A phenylalanine on a helix of the DUF7683 domain-containing protein from Pseudomonas marks the site considered here, a surface it shares with several acidic side chains and both ends of the target chain. The binder is a nanobody. All structures and binding effects described below are inferred by computation, and none has been observed in an experiment.

The target sequence is: MKHVIEVFDRQTEDLLLTVDVPASRRKALRALMNWQQPDDEFDGHDLSSEQVKVLEDWTGKSLLGANNVVQLVCTE

The starting nanobody is: QVQLQESGGGLVQAGSSLRLACAATGSTDGIAFMGWYRQAPGKQRGMVAIIDRRGSAAYADSVKGRFTISRDNAKNTVYLQMNSLKPEDTATYYCHANSNLRPKGRRKIIKYWGQGTQVTVSS

Modelled complex:
């Protein structure tokens, strides 16, 4: 299982950036997302600005922006 | 379009084992996750086990150590080995698959369900 951050342009819907969430952060990711059901982690999730700021800290990547839509997805 | 066909359910005594299988047919290239859910009468449908293409699995706490999920990607088939069955495992077991499609922008996750197979565990 692999969690990936995907950043899209709000107007064009083009994928701008893909960033992996480090596997070492899996427990912290569950806490950040506040998943209530065991299978929530297998869905796609739109991220709040607060969640994106934490993910910027974990990954060292710039993700937040006025024209950005940021999703967390599970792949593979 | 994906179709899921379950098999292997039945009536068994507590302590017995069963193996469920679920074959996916149709447009299967986009399937990322396969798994099993169950629903007992009067209960919500709940996750039992989910497995990715690499064979990494997640289990409900109530089945950990007793159930094992496995996947044959070449056959698009998922299996659930159920050991040490208990009366509380009695339920309809549903095969499940997630397709991840990206026509443009956000991923489109499409969820598919089988018809269900009954597992009844008597004491």

Residues are numbered sequentially along each chain, without an antibody numbering scheme. At the start, binder F33, I50 and A58 gather around that phenylalanine, target F42, and framework Y37 and M47 meet target D39. CDR2 lies against the target's terminal residues, M1 and E76, while CDR3 forms salt bridges with target E6, D43 and D46. Each variant is built from and compared with the baseline, the best design up to that point.

## Variant 1: R54->L and R102->F

Binder R54, in CDR2, rests against target E76, and R102, in CDR3, forms a salt bridge with target E6. With leucine and phenylalanine in their places, predicted affinity is lower, and the starting design remains the baseline. No reliable binding arrangement emerges. Removing positive charges that face acidic residues is a plausible cause, though the two substitutions cannot be judged separately.

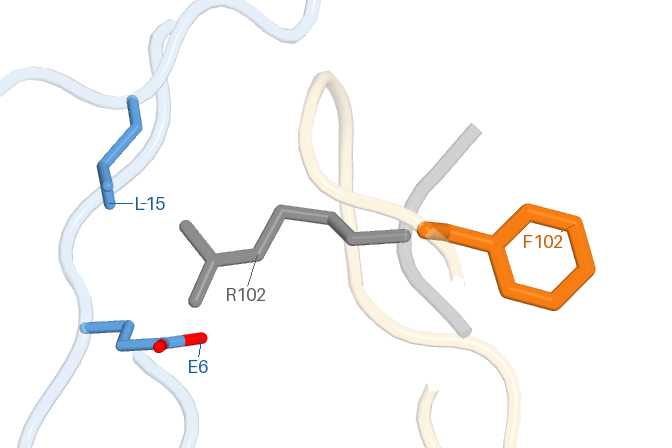
Binder R102->F near target E6 and L15, with the old side chain in gray, the new one in orange and target residues in blue. Dashes in these pictures mark polar contacts in a single prediction; the description keeps to bonds found in a majority of the models.

## Variant 2: P103->I

Isoleucine replaces a CDR3 proline that has no persistent contact with the target. The variant is expected to be a stronger binder and becomes the baseline. I103 makes no persistent contact either, so direct interactions do not explain the gain. Releasing the backbone from proline's ring may let the loop settle differently.

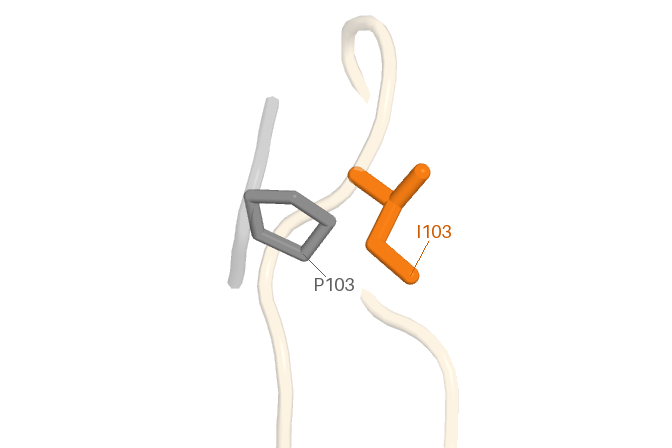
Binder P103->I, with no target residue near enough to be drawn.

## Variant 3: R54->I and K104->R

In the new baseline, binder R54 both lies against target E76 and forms a salt bridge with it, while K104 in CDR3 only grazes target E13. Substituting isoleucine and arginine leaves predicted affinity about the same, and neither is kept. I54 still touches E76, and R104 remains marginal. Elsewhere, binder R102 regains a salt bridge with target E6 and R106 reaches target F8, while R107 loses a backbone hydrogen bond to target Q71. These shifts may offset one another.

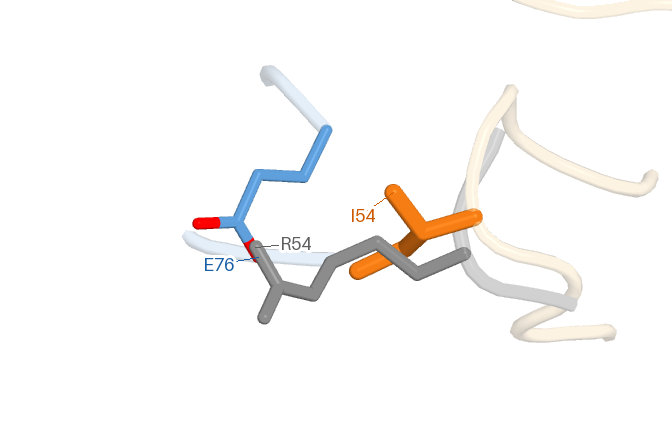
Binder R54->I beside target E76.

## Variant 4: S56->D and K104->P

Both positions sit at the margin of the interface, with S56 in CDR2 scarcely reaching target M1 and K104 scarcely reaching target E13. Predicted affinity is higher with aspartate and proline, and both are carried forward. D56 lies against M1 and hydrogen bonds to its backbone, P104 rests on E13, and binder G105 gains a backbone-to-backbone hydrogen bond with E13. A carboxylate may suit the target's amino terminus, and proline may hold the loop in position, but either substitution could be responsible.

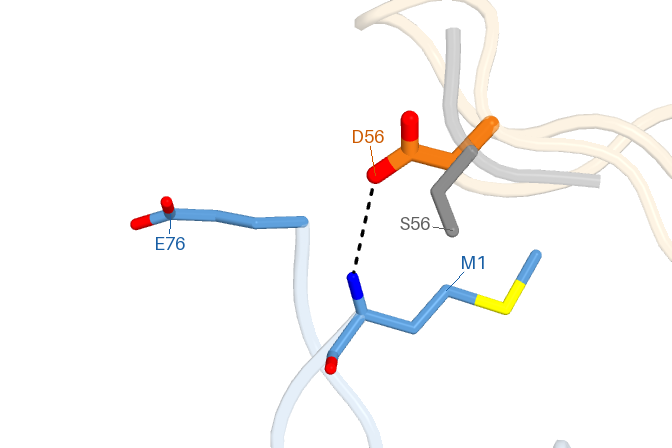
Binder S56->D with target M1 and E76.

## Variant 5: R106->L and I109->N

Within CDR3, R106 forms a salt bridge with target D46 and lies along target Q71, whereas I109 only brushes target D43 and G44. The variant with leucine and asparagine is expected to be a much weaker binder and is set aside. L106 has no lasting contact, and N109 stays peripheral. Binder R102 also moves from target F8 and L15 to E6 and Q71. Loss of the D46 charge pair is the likeliest explanation, although the asparagine may contribute.

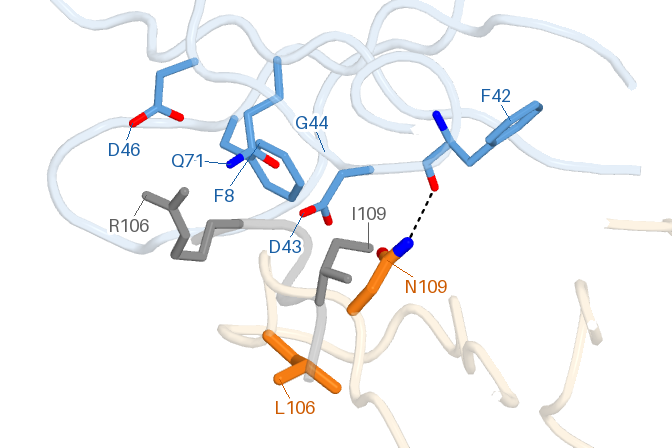
Binder R106->L and I109->N among target F8, F42, D43, G44, D46 and Q71.

## Variant 6: R54->G

This substitution removes the binder side chain that covers target E76 and pairs with its charge. Predicted affinity is essentially unchanged, and the baseline keeps R54. G54 makes no sustained contact, which suggests that this salt bridge adds little, perhaps because water competes well for charges at a chain end.

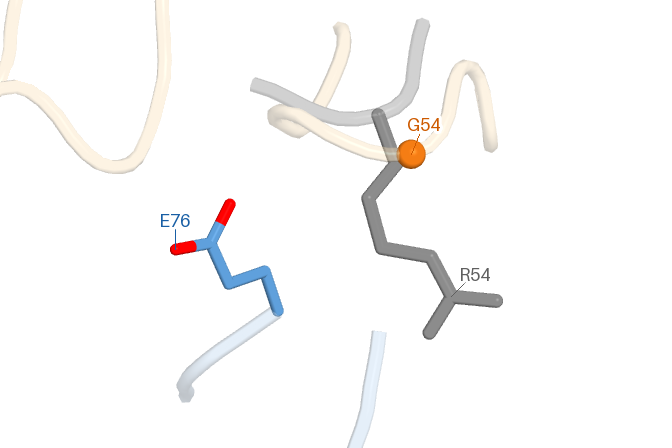
Binder R54->G next to target E76.

## Variant 7: G105->L and R106->V

Binder G105 shares a main-chain hydrogen bond with target E13, and its neighbor R106 engages target D46 and Q71. When both become aliphatic, predicted affinity is far lower, and the baseline stands. L105 touches E13 and V106 touches Q71, but the hydrogen bond and the salt bridge are gone. Nonpolar contact appears to be a poor exchange for these polar interactions.

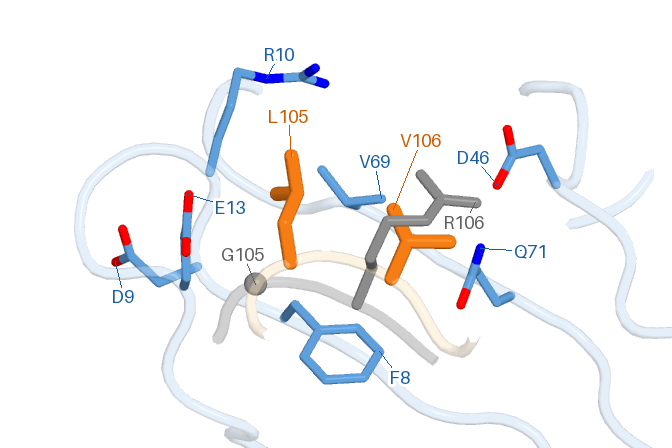
Binder G105->L and R106->V with target residues including F8, E13, D46 and Q71.

## Variant 8: A57->L and G105->D

Leucine replaces A57, a CDR2 residue in faint contact with target M1, and aspartate replaces the glycine bonded to the backbone of target E13. The result is expected to be a much weaker binder and is dropped. The complex cannot be modelled with confidence. An aspartate beside E13 could be repelled or could distort the loop, but its effect is not separated from that of L57.

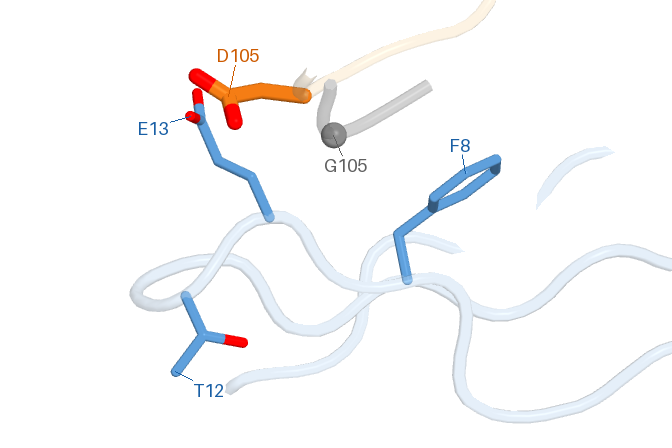
Binder G105->D, laid onto the earlier design's pose, near target F8, T12 and E13.

## Variant 9: G105->I

Here the glycine that bonds to target E13 is changed on its own, to isoleucine. Predicted affinity is far lower, so glycine stays. I105 leans on E13 without the backbone hydrogen bond, and new contacts from binder F33 to target T75 and from I109 to target D43 do not compensate. The loop probably needs a conformation, or a closeness of approach, that a side chain at 105 hinders.

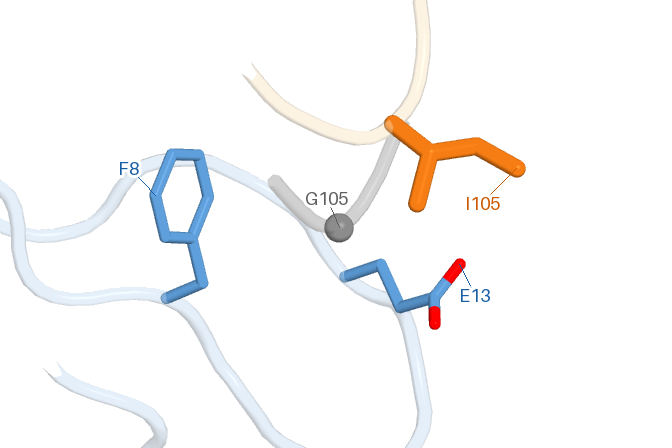
Binder G105->I beside target F8 and E13.

## Variant 10: A58->R and R107->I

A58 in CDR2 touches target F42. R107 in CDR3 forms a salt bridge with target E6, contacts V73 and makes a backbone hydrogen bond to Q71. With arginine at 58 and isoleucine at 107, the design is expected to be a stronger binder, and it becomes the baseline.

R58 extends across target M1, R26 and F42, although this brings its charge close to that of R26. I107 gives up the salt bridge but keeps the backbone bond and fits against target E6, F8 and V73. A branched hydrophobic side chain may suit this patch of strand residues, but this variant alone cannot apportion the gain.

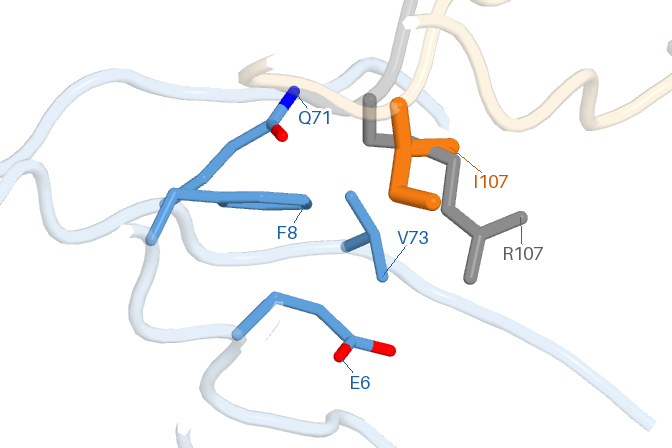
Binder R107->I with target E6, F8, Q71 and V73.

## Variant 11: A32->Y and D56->N

A32 in CDR1 just reaches target E76, and D56 hydrogen bonds to the backbone of target M1. Replacing them with tyrosine and asparagine makes predicted affinity far lower, and neither is retained. No dependable pose is found. Tyrosine may crowd the target's carboxyl end, and the neutral amide may suit its amino end less well than aspartate does.

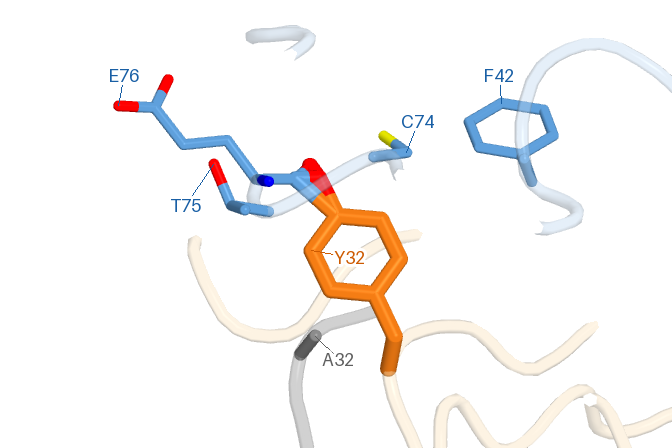
Binder A32->Y near target F42, C74, T75 and E76.

## Variant 12: D56->N and P104->A

The same substitution beside target M1 is now paired with alanine in place of the proline resting on target E13. This variant too is expected to be a much weaker binder, leaving the baseline as it is. Its placement on the target is uncertain. The shared N56 is a suspect, but it is not tested alone, and alanine could also loosen CDR3.

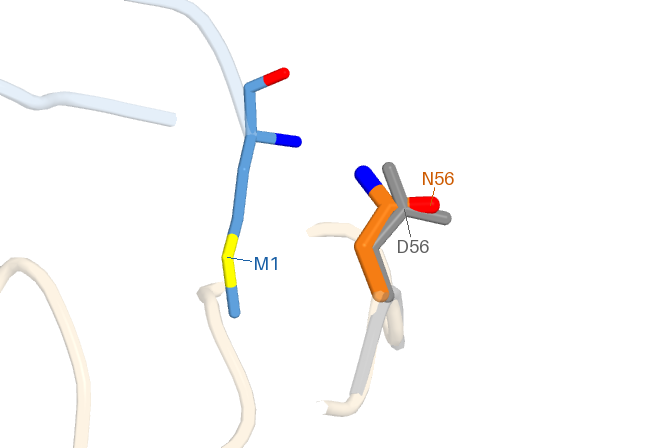
Binder D56->N, laid onto the earlier design's pose, beside target M1.

## Variant 13: D52->Y and R54->K

D52 in CDR2 touches both target M1 and E76 and hydrogen bonds to the M1 backbone, while R54 pairs with E76. Predicted affinity is much lower with tyrosine and lysine, and the variant is discarded. No trustworthy contacts can be assigned. Since position 54 earlier tolerates even glycine, the likelier cause is a bulky ring replacing the small acid between the target's termini.

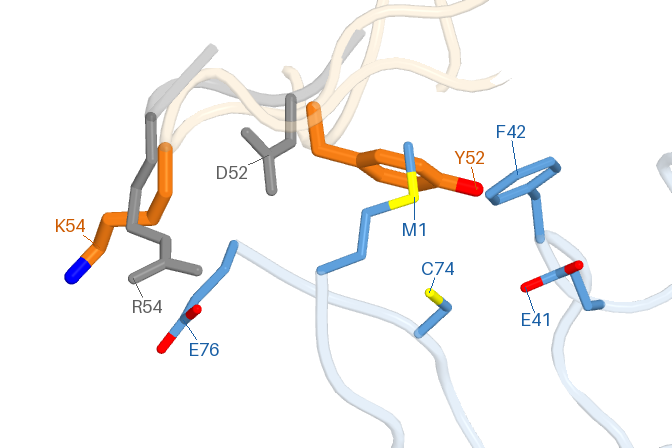
Binder D52->Y and R54->K, laid onto the earlier design's pose, with target M1, E41, F42, C74 and E76.

## Variant 14: R58->A

Binder R58, which spans target M1, R26 and F42, returns to alanine while I107 stays. Predicted affinity is about the same, and the baseline keeps arginine. A58 only skims M1 and F42, so the arginine's extra contact seems to bring little net benefit, possibly because of repulsion from R26. The reversal points to R107->I as the main source of the gain in variant 10.

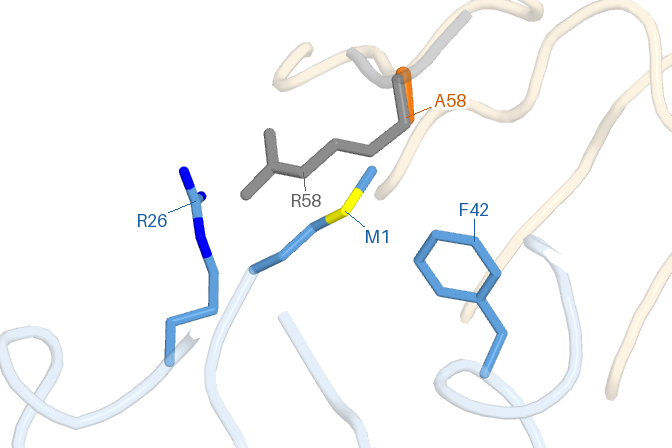
Binder R58->A with target M1, R26 and F42.

## Variant 15: F33->Y and R58->S

F33 in CDR1 nestles among target M1, F42, C74 and T75. It gains a hydroxyl group here, while R58, beside target M1, R26 and F42, shrinks to serine. A far weaker binder is expected, and the baseline is unchanged. The variant has no well-defined pose. Because alanine is tolerated at 58, suspicion falls on Y33, whose hydroxyl may lack room or a partner in these largely nonpolar surroundings.

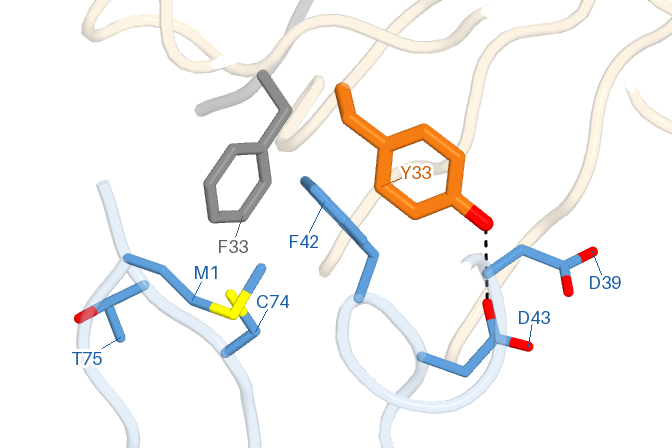
Binder F33->Y among target M1, D39, F42, D43, C74 and T75.

## Variant 16: R106->W

Tryptophan alone replaces the arginine that pairs with target D46 and lies along Q71. Predicted affinity is far lower, and R106 is retained. The binder can no longer be placed reliably. Together with the leucine and valine variants, this suggests that the position needs a long, positively charged side chain, for which hydrophobic bulk is no substitute.

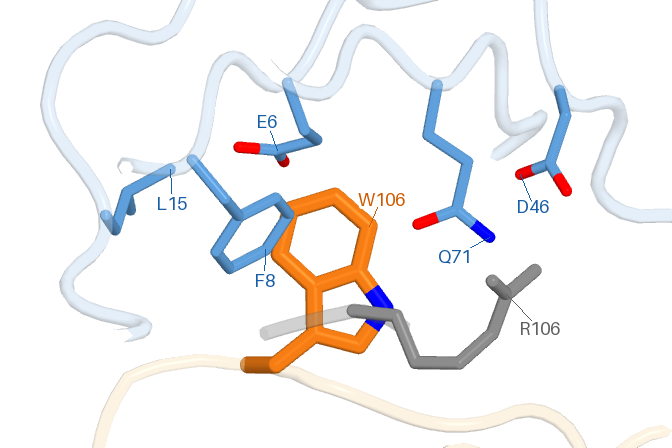
Binder R106->W, laid onto the earlier design's pose, near target E6, F8, L15, D46 and Q71.

## Variant 17: G105->E

Glutamate takes the place of the glycine whose backbone bonds to target E13. The variant is expected to be a much weaker binder and is not adopted. No convincing complex is obtained. Repulsion from E13 may contribute, but uncharged isoleucine also fares badly, so the simpler inference is that this position accommodates side chains poorly.

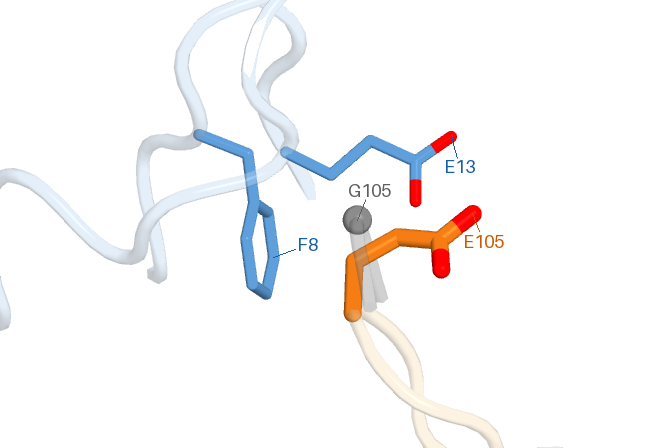
Binder G105->E beside target F8 and E13.

## Variant 18: I50->L

I50 in CDR2, which sits against target F42, is exchanged for its isomer leucine. Predicted affinity is lower, so isoleucine remains. L50 still meets F42, but binder R53 loses its backbone hydrogen bond with target E76, and R58 loses contact with target R26. Moving the side chain's branch point may shift how CDR2 sits on the target.

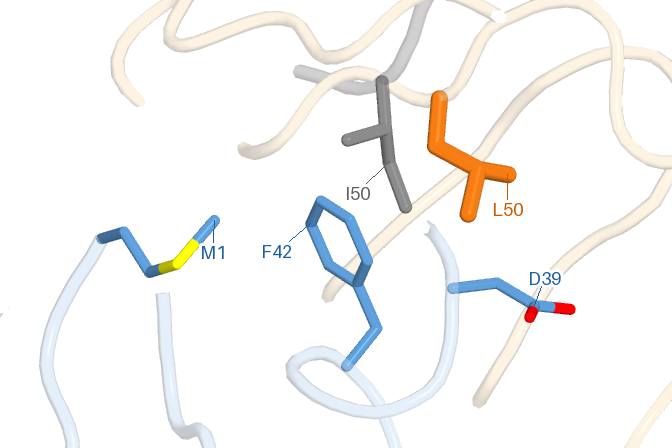
Binder I50->L with target M1, D39 and F42.

## Variant 19: D52->E and P104->L

The binder aspartate between target M1 and E76 is lengthened by a methylene group, and the proline against target E13 becomes leucine. Predicted affinity is much lower, and both substitutions are left behind. The pose is too uncertain to show why. Glutamate may overshoot the M1 backbone, leucine may alter the loop ahead of G105, or both may matter.

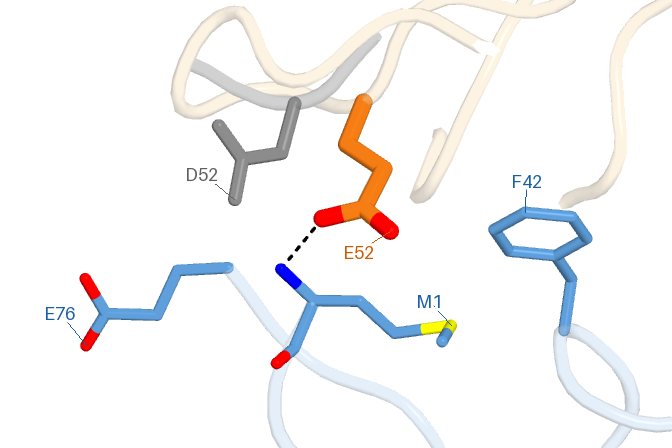
Binder D52->E near target M1, F42 and E76.

## The resulting design

The best design overall is variant 10, which carries S56->D, A58->R, P103->I, K104->P and R107->I. It is expected to be a much stronger binder than the starting nanobody, and its interface is predicted with confidence.

Its sequence is: QVQLQESGGGLVQAGSSLRLACAATGSTDGIAFMGWYRQAPGKQRGMVAIIDRRGDARYADSVKGRFTISRDNAKNTVYLQMNSLKPEDTATYYCHANSNLRIPGRIKIIKYWGQGTQVTVSS

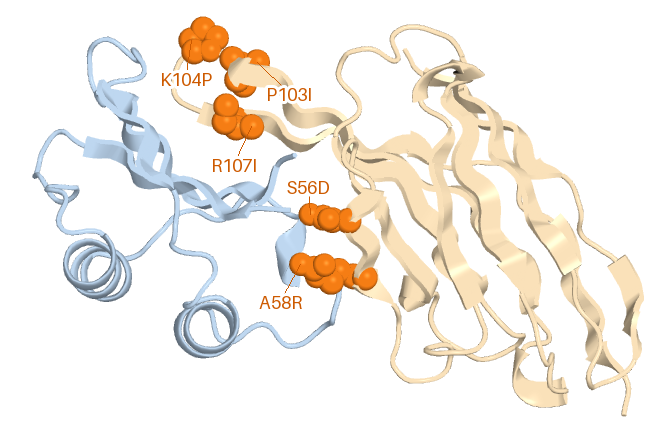
The whole final complex, with the target in pale blue, the binder in pale orange and the side chains that differ from the start as orange spheres.

Around target F42, the predictions favor closely fitted nonpolar side chains, with phenylalanine at binder position 33 and isoleucine at 50, where even leucine is costly. At target M1 they favor aspartates at 52 and 56, although the evidence for these, as for F33, comes from paired substitutions. Positions 54 and 58 are permissive despite their contacts. Binder Y37, M47, N98, N100 and K111 also take part in the modelled interface but are untested.

In CDR3, the predictions favor isoleucine over proline at 103, glycine at 105 for the backbone bond with target E13, arginine at 106 for target D46, and isoleucine at 107 against target F8 and V73. Proline at 104 belongs to this arrangement, though its own contribution is not isolated. The changes to avoid are a side chain at 105, a hydrophobic replacement at 106 and, less certainly, added bulk at 32, 33 or 52.